# Mutational analysis of a nanobody designed against TenI

The target was the regulatory protein TenI from Clostridia.

Target sequence: MNTFMYRKYICITNKHLVSGSGGAECTMNEYITQIEKCVALHPYAMILREKDMDRQDYRELARHIQVMCREASVKMFVHSDISVAEYAGCGNVHFSMEHFKQMCDEQADVIKRLDCVSVSCHSMEEAVNAVRAGADQVVLGTIFETQCKPGKIGAGLSFLKEVCRAAHTVNTTVKVFAIGGIKPDNIDKVLEAGADGGCMMSWFMQHN

Starting nanobody, numbered sequentially along the chain: EVQLVESGGGLVQAGGSLRLSCVASGITISNRHIAWYRQPPGNERDWVATIYRGVTDYADSVKGRFTVSRDNAKNTLYLQMNSLEPEDTATYYCWDLKSIIWGQGTLVTVSS

Folding the sequences together gives this model.
Amino acid sequence: MNTFMYRKYICITNKHLVSGSGGAECTMNEYITQIEKCVALHPYAMILREKDMDRQDYRELARHIQVMCREASVKMFVHSDISVAEYAGCGNVHFSMEHFKQMCDEQADVIKRLDCVSVSCHSMEEAVNAVRAGADQVVLGTIFETQCKPGKIGAGLSFLKEVCRAAHTVNTTVKVFAIGGIKPDNIDKVLEAGADGGCMMSWFMQHN
Amino acid sequence: EVQLVESGGGLVQAGGSLRLSCVASGITISNRHIAWYRQPPGNERDWVATIYRGVTDYADSVKGRFTVSRDNAKNTLYLQMNSLEPEDTATYYCWDLKSIIWGQGTLVTVSS
């Protein structure tokens, strides 16, 4: 088994996609077991993205998954919630572009204290603006059509290539990750376009 | 069946020390994500410390004063509490992430 083959990926969590016994909704035990499997693959990072989880449950989960990720040298990102990130002892936060802009306007000092700022972007303008505003990485989607958003046309590899060029013109060290339809069989094309890697959700959540 | 049993609580004067124990059965503690929590009287449970493999972590309020450790041969987790303050008065629980099991708790009272 080559544990380094997954260093080009960001694992995005979604408990709803984890299979429970007999096709039932997964228990917390089954979810944690799946997270352990994902961390053991040593992806570049994990974004703990549980939008439907009760906030107090998410807060406690983030605290403990941060320790697991740190033990495995996997970077964990908290989704959106600064107070959860602080509680978890995690300096890495992933924002939507809208939330990032609001934070930059209203709480720029909080943004500057973070270790790694990650921003979801869907256009050249958003990506360039996020990088100018200090994002350390951008997650650019949707690149390929995906079952999560059926019928949505992906922006394609030419778009990804142009955004990578533009982002690096602004900041030569910024990382660009592709999202939307990313799979092991297309990751080489994503890297050839100039991205630093790709994000996968269903692949990780359903990996055996 | 997973079971966690805490012990070692008691009455201690401020500045004193106590060591709490959590004996586990039904799991092998060495590879588990185990934590200490505490519940001050009339308040919610607060996270205190975590141990997972070779990694430990502590709440800011106890950092430098408390140390979590384990004895794998005895399947036991410890919390060494030094320089105790009245604000440390609480019922202390150990907790296993994967099973979501709490112990019954052990009371620590720190008097001034």
């Amino acid at each position: 088994m080559n544990t380094f083959m997954y260093r080009k990926y960001i694992c995005i969590t979604n408990k709803h996609l984890v299979s429970g016994s007999g096709g039932a909704e997964c228990t917390m035990n089954e979810y944690i077991t799946q997270i352990e499997k994902c961390v053991a693959l040593h992806p570049y990072a994990m974004i703990l993205r549980e939008k439907d989880m009760d906030r107090q449950d998410y807060r406690e989960l983030a605290r403990h998954i941060q320790v697991m990720c740190r033990e495995a040298s996997v970077k964990m990102f908290v989704h959106s919630d600064i107070s959860v990130a602080e509680y978890a002892g995690c300096g890495n936060v992933h924002f939507s572009m809208e939330h990032f802009k609001q934070m930059c306007d209203e709480q720029a000092d909080v943004i500057k204290r973070l270790d790694c700022v990650s921003v979801s972007c869907h256009s050249m303008e958003e990506a360039v603006n996020a990088v100018r505003a200090g994002a350390d990485q951008v997650v650019l989607g949707t690149i390929f059509e995906t079952q999560c958003k059926p019928g949505k046309i992906g922006a394609g590899l030419s778009f990804l290539k142009e955004v990578c060029r533009a982002a690096h013109t602004v900041n030569t060290t910024v990382k660009v990750f592709a999202i939307g339809g990313i799979k092991p069989d297309n990751i080489d094309k994503v890297l050839e376009a100039g991205a630093d890697g790709g994000c996968m959700m269903s692949w990780f959540m359903q990996h055996n | 069946e997973v079971q966690l049993v805490e012990s070692g609580g008691g009455l201690v004067q401020a500045g004193g020390s106590l060591r709490l124990s959590c004996v586990a059965s039904g799991i092998t503690i060495s590879n588990r994500h185990i934590a200490w929590y505490r519940q001050p009287p009339g308040n919610e449970r607060d996270w205190v410390a975590t141990i997972y493999r070779g990694v430990t972590d502590y709440a800011d309020s106890v950092k430098g004063r408390f140390t979590v450790s384990r004895d794998n041969a005895k399947n036991t987790l410890y919390l060494q509490m030094n320089s105790l303050e009245p604000e440390d008065t609480a019922t202390y629980y150990c907790w296993d992430l994967k099973s979501i099991i709490w112990g019954q708790g052990t009371l620590v009272t720190v008097s001034s």

All structures were predicted, and every binding outcome was inferred from them rather than measured.

## 1. Gly54→Arg

Gly54, in the binder's CDR2, had no stable contact with the target. The mutant's predicted interaction kept about the strength of the running best, here the starting design. Arginine found no partner either, and glycine was retained.

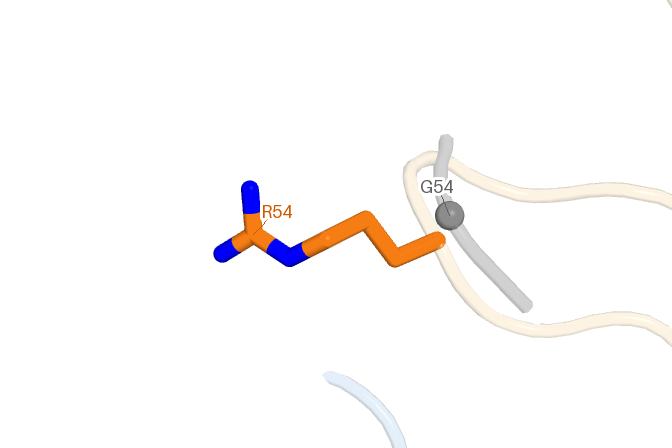
Gly54→Arg, with no target residue near enough to draw; close-ups show old side chains in gray, new ones in orange and target residues in blue. Dashes in these pictures mark polar contacts in a single prediction; the discussion ignores those that don't recur across predictions.

## 2. Ala35→Leu

Ala35, in CDR1, only grazed target His64. The leucine mutant was predicted to engage the target far less strongly than the running best did. It could not be placed reliably, perhaps because the position lacked room for a larger side chain.

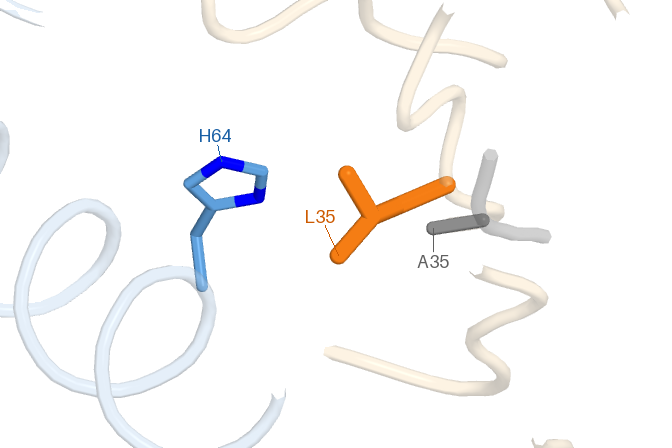
Ala35→Leu with target His64.

## 3. Arg53→Lys and Asp57→Ala

In CDR2, Arg53 packed against target Glu71 and formed a salt bridge with it, while Asp57 formed salt bridges with target Arg63 and Arg70. Tighter binding was computed for this mutant, which became the running best. Lys53 preserved both interactions, whereas Ala57 merely brushed target Val67 and Arg70. The aspartate's salt bridges were evidently dispensable, but neither mutation could be credited alone.

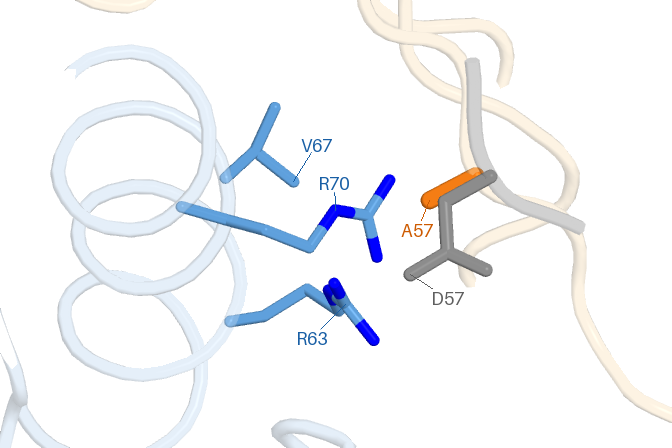
Asp57→Ala with target Arg63, Val67 and Arg70.

## 4. Tyr52→Lys

Tyr52, in CDR2, lay against target Met68 and Glu71. The mutant's modelled interaction lost much strength against the running best. No dependable pose emerged. Although lysine could in principle pair with the glutamate, it probably could not replace the ring's broad packing surface.

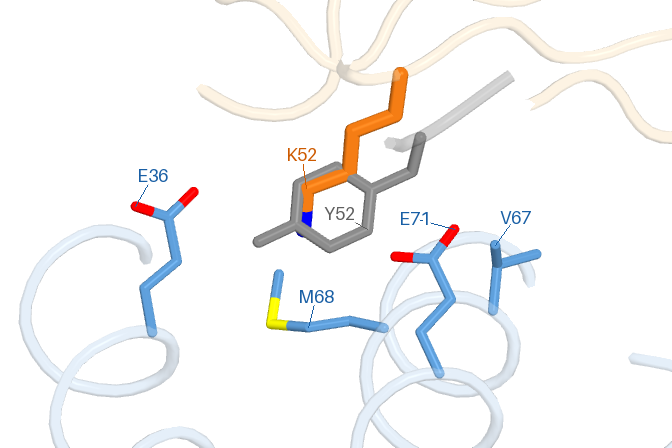
Tyr52→Lys with target Glu36, Val67, Met68 and Glu71.

## 5. Tyr52→Ile and Leu97→Val

Tyr52 packed on target Met68 and Glu71, and Leu97, in CDR3, on target Ile32 and His64. This mutant was expected to engage the target much less strongly than the running best did. Its placement was uncertain. Both replacements were hydrophobic but shorter, and either might have left a gap.

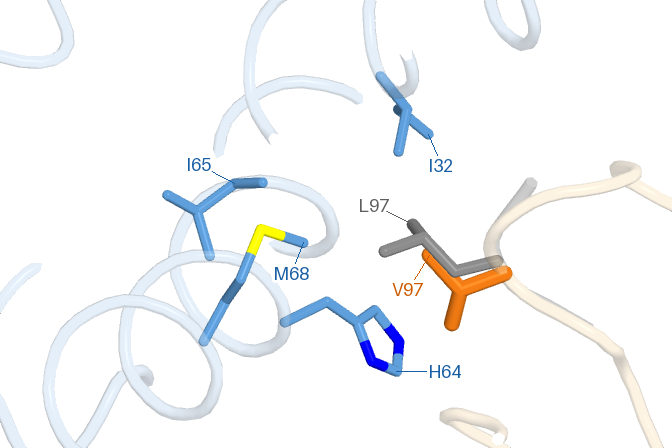
Leu97→Val with target Ile32, His64, Ile65 and Met68.

## 6. Tyr52→His and Ala57→Val

Tyr52 rested on target Met68 and Glu71, while Ala57 lightly touched target Val67 and Arg70. Far weaker binding was computed. No reliable complex was obtained. Histidine's smaller, more polar ring may have been a poor substitute for tyrosine, although the valine could also have contributed.

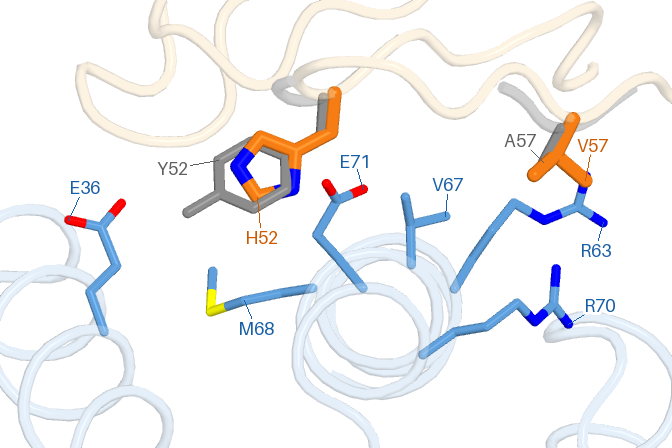
Tyr52→His and Ala57→Val with target Glu36, Arg63, Val67, Met68, Arg70 and Glu71.

## 7. Arg32→Ser

Arg32, in CDR1, made no lasting contact with the target. The mutant's predicted interaction gained strength over the running best, and serine was carried forward. It made no lasting contact either, so the contacts did not explain the gain.

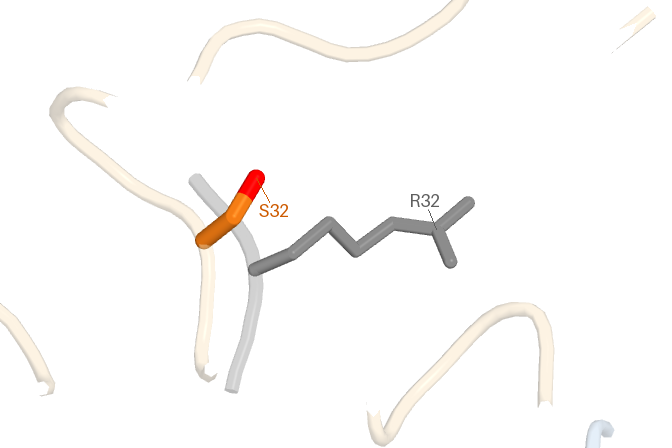
Arg32→Ser, with no target residue near enough to draw.

## 8. His33→Asn

His33, in CDR1, hydrogen-bonded to target His64 and packed against it and Val67. The mutant was modelled as engaging the target more strongly than the running best did, and replaced it.

Asn33 hydrogen-bonded to target His64, including its backbone. Binder Tyr52 gained packing on target Val67, and binder Lys98 formed a backbone-to-backbone hydrogen bond with target Asn29, although binder Lys53 lost its salt bridge. Removing the ring may have let the loops settle more favorably.

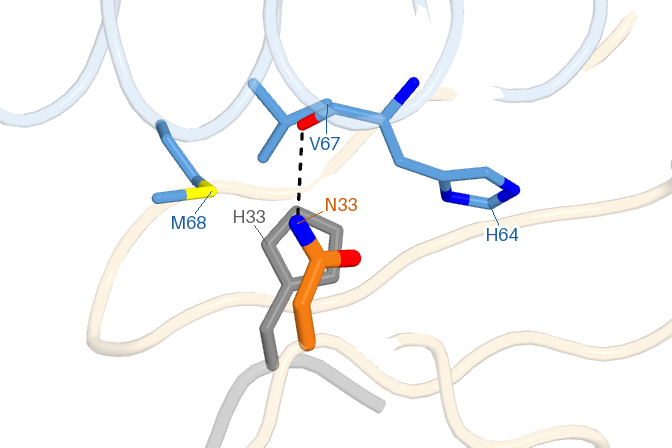
His33→Asn with target His64, Val67 and Met68.

## 9. Ile100→Asp

Ile100, in CDR3, packed against target Met28. Much weaker binding was computed for the mutant. The binder adopted a different pose, in which Asp100 formed salt bridges with target Arg7 and Lys175. A short, charged side chain probably suited the methionine poorly, and the new ion pairs did not compensate.

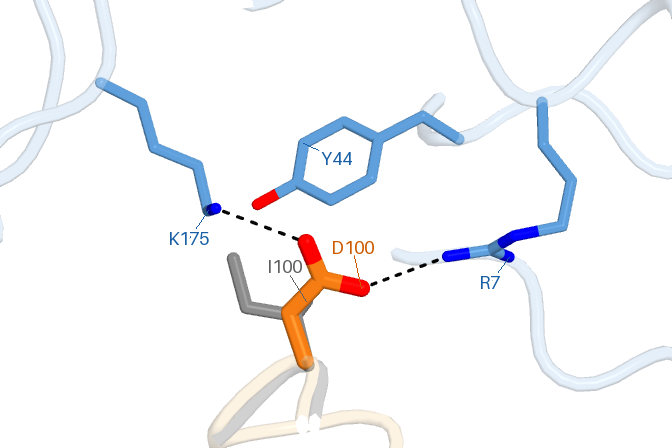
Ile100→Asp with target Arg7, Tyr44 and Lys175, the old binder superposed on the new pose.

## 10. Gly54→Arg

This mutation was revisited on the current running best, where Gly54 still lacked a target partner. The predicted interaction kept roughly the same strength. Arginine again made no persistent contact and was not adopted.

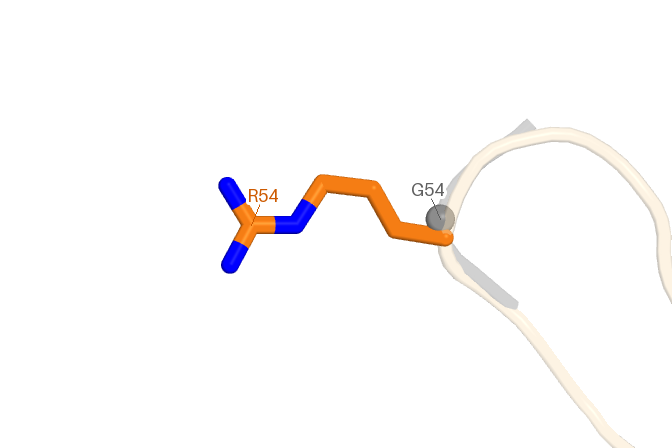
Gly54→Arg, with no target residue within drawing range.

## 11. Tyr52→Ser and Thr56→Asp

Tyr52 now packed on target Val67, Met68 and Glu71, and the backbone of Thr56, also in CDR2, hydrogen-bonded to target Arg70. The mutant was predicted to engage the target far less strongly than the running best did. Its pose was unresolved. Loss of the ring was the likelier cause, since a backbone bond need not depend on the side chain, but the mutations were not separated.

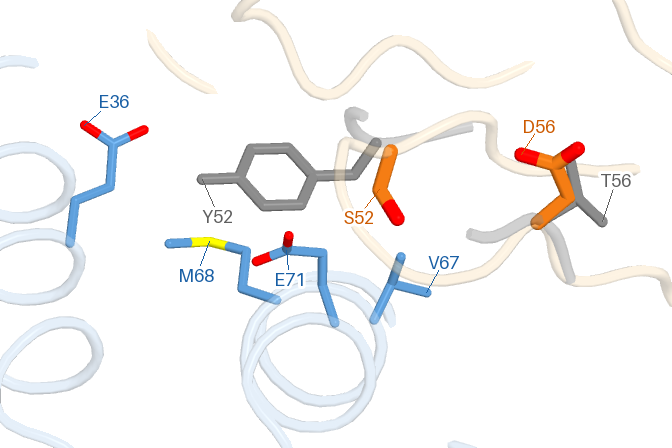
Tyr52→Ser and Thr56→Asp with target Glu36, Val67, Met68 and Glu71, the mutant superposed on the earlier design's pose.

## 12. Val55→Ala

Val55, in CDR2, packed against target Val67 and Glu71. Computed binding was essentially unaltered. Alanine kept only the Glu71 contact, and binder Tyr52 also lost its packing on target Val67, suggesting that these Val67 contacts contributed little. Val55 was retained.

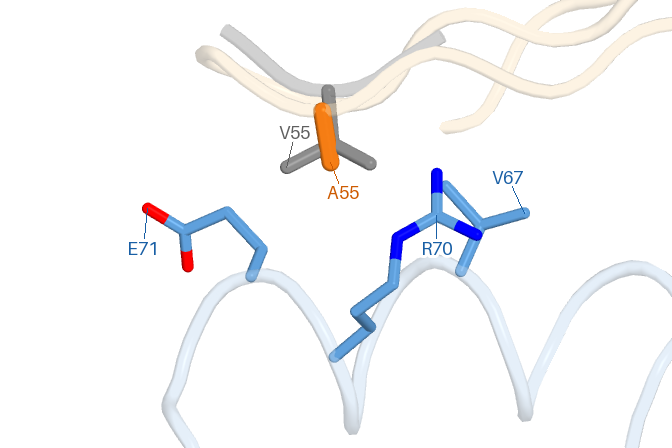
Val55→Ala with target Val67, Arg70 and Glu71.

## 13. Ala57→Pro and Lys98→Arg

Ala57 skimmed target Arg63, Val67 and Arg70. Lys98, in CDR3, packed on target Asn29, Ile32 and Thr33, hydrogen-bonded to Asn29 and Thr33, and formed a salt bridge with Glu36. The modelled interaction lost a great deal of strength against the running best.

Arg98 kept most of these contacts, and Pro57 grazed only target Val67. However, binder Asn33 and Thr50 lost their hydrogen bonds to target His64. Either proline's rigidity or arginine's bulk might have disturbed the fit there.

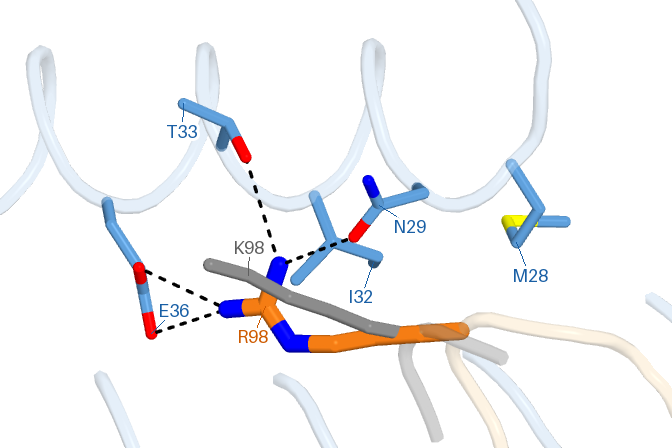
Lys98→Arg with target Met28, Asn29, Ile32, Thr33 and Glu36.

## 14. Ala35→Pro and Tyr52→Val

Ala35 made marginal contact with target His64, and Tyr52 covered target Val67, Met68 and Glu71. The mutant was expected to engage the target much less strongly than the running best did. No convincing pose was found. Proline may have distorted the strand, or valine may have been too small to replace the ring.

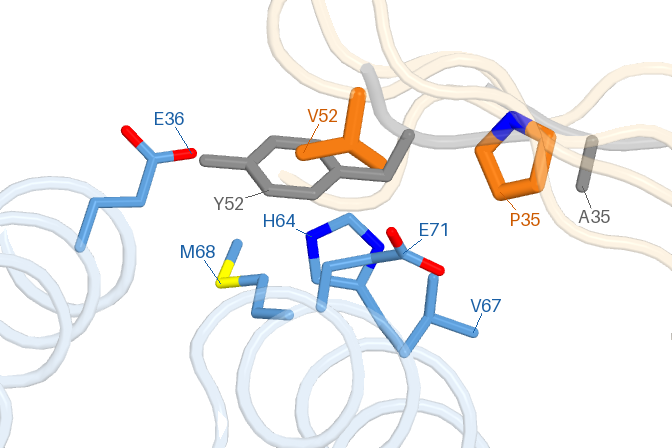
Ala35→Pro and Tyr52→Val with target Glu36, His64, Val67, Met68 and Glu71.

## 15. Tyr52→Leu

Here Tyr52, packed on target Val67, Met68 and Glu71, was changed alone. Far weaker binding was computed. The mutant had no dependable placement, implying that hydrophobicity was insufficient and that tyrosine's shape, reach or hydroxyl mattered.

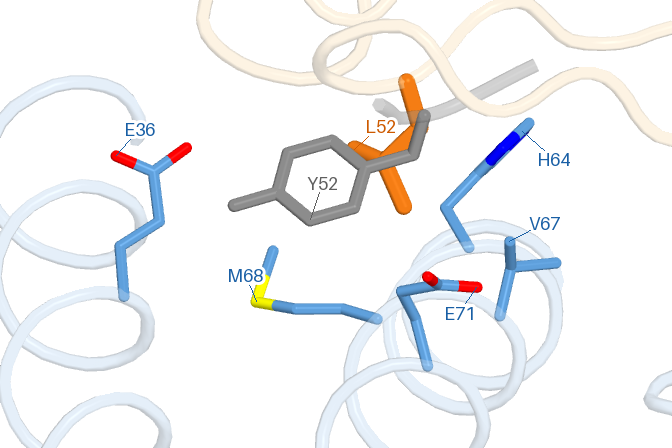
Tyr52→Leu with target Glu36, His64, Val67, Met68 and Glu71.

## 16. Asn33→Leu and Ile100→Gln

Asn33 hydrogen-bonded to target His64, and Ile100 packed on target Met28. The predicted interaction gained strength over the running best, and both mutations were carried forward.

Leu33 packed against target His64 and Met68, so hydrogen bonding from this position appeared unnecessary. Gln100, longer than aspartate and uncharged, preserved the Met28 contact. Binder Tyr52 lost contact with target Val67, and binder Lys98 lost its hydrogen bond to target Thr33. The leucine's packing offered a plausible explanation, but neither mutation was tested alone.

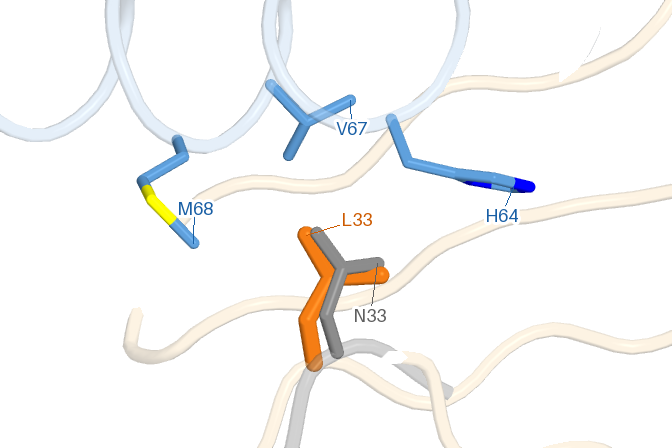
Asn33→Leu with target His64, Val67 and Met68.

## 17. Lys53→Gly and Lys98→Ile

Lys53 packed on target Glu71. Lys98 packed on target Asn29 and Ile32, made a backbone hydrogen bond to Asn29 and paired with Glu36. The mutant was modelled as engaging the target far less strongly than the running best did. It could not be positioned reliably. Each mutation removed a long, positive side chain beside a target glutamate, and either could have been responsible.

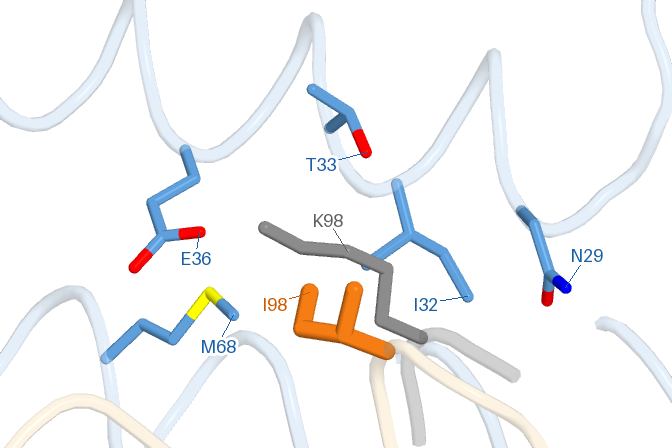
Lys98→Ile with target Asn29, Ile32, Thr33, Glu36 and Met68.

## 18. Ser32→Arg and Gly54→Glu

Neither Ser32 nor Gly54 touched the target consistently. Computed binding was about the same, and the running best stood. Neither new residue made a stable contact, although binder Lys53 regained its salt bridge to target Glu71 and binder Leu97 lost its packing on target His64. Restoring Arg32 carried no evident cost in this pairing, so serine's earlier advantage may have depended on context.

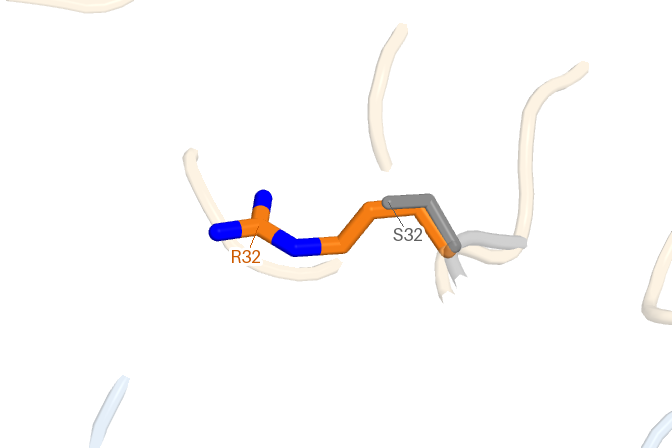
Ser32→Arg, with no target residue near enough to draw.

## The final design and what the predictions favored

The best design was mutant 16, which differed from the start by Arg32→Ser, His33→Leu, Arg53→Lys, Asp57→Ala and Ile100→Gln. It was predicted to bind far more strongly than the starting nanobody, with a confidently modelled interface.

Final sequence: EVQLVESGGGLVQAGGSLRLSCVASGITISNSLIAWYRQPPGNERDWVATIYKGVTAYADSVKGRFTVSRDNAKNTLYLQMNSLEPEDTATYYCWDLKSQIWGQGTLVTVSS

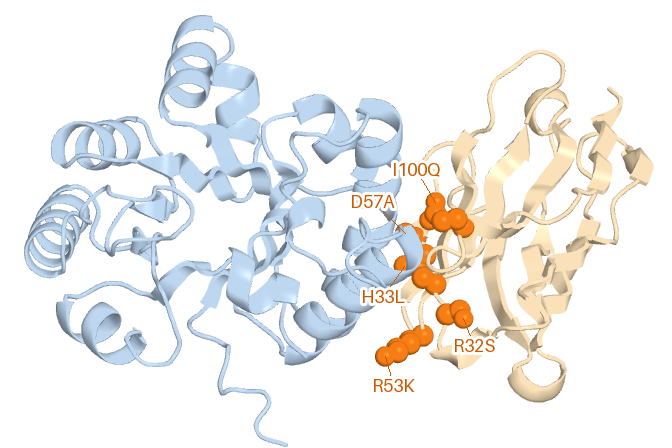
The final complex, with the target in pale blue, the binder in pale orange and side chains differing from the start as orange spheres.

On this helical site, the predictions most clearly favored tyrosine at binder position 52. In the final model it packed on target Met68 and Glu71 and hydrogen-bonded to target Glu36, and every mutant lacking it fared far worse. Target His64 formed a hub, packed by binder Leu33, Trp95 and Leu97 and hydrogen-bonded by binder Tyr37 and Thr50. Beside it, compact side chains without a ring were favored at binder position 33, and alanine at 35.

The favored design also placed binder Lys98 against target Glu36, Lys53 against target Glu71, and an uncharged residue at 100 against target Met28, although the evidence for both lysines came from paired mutations. Binder positions 54 and 55 tolerated the changes tried, and position 57 needed no salt bridge. The predictions argued against replacing binder Tyr52, enlarging Ala35 or placing aspartate at 100, and less directly against shortening Leu97 or introducing proline at 35 or 57.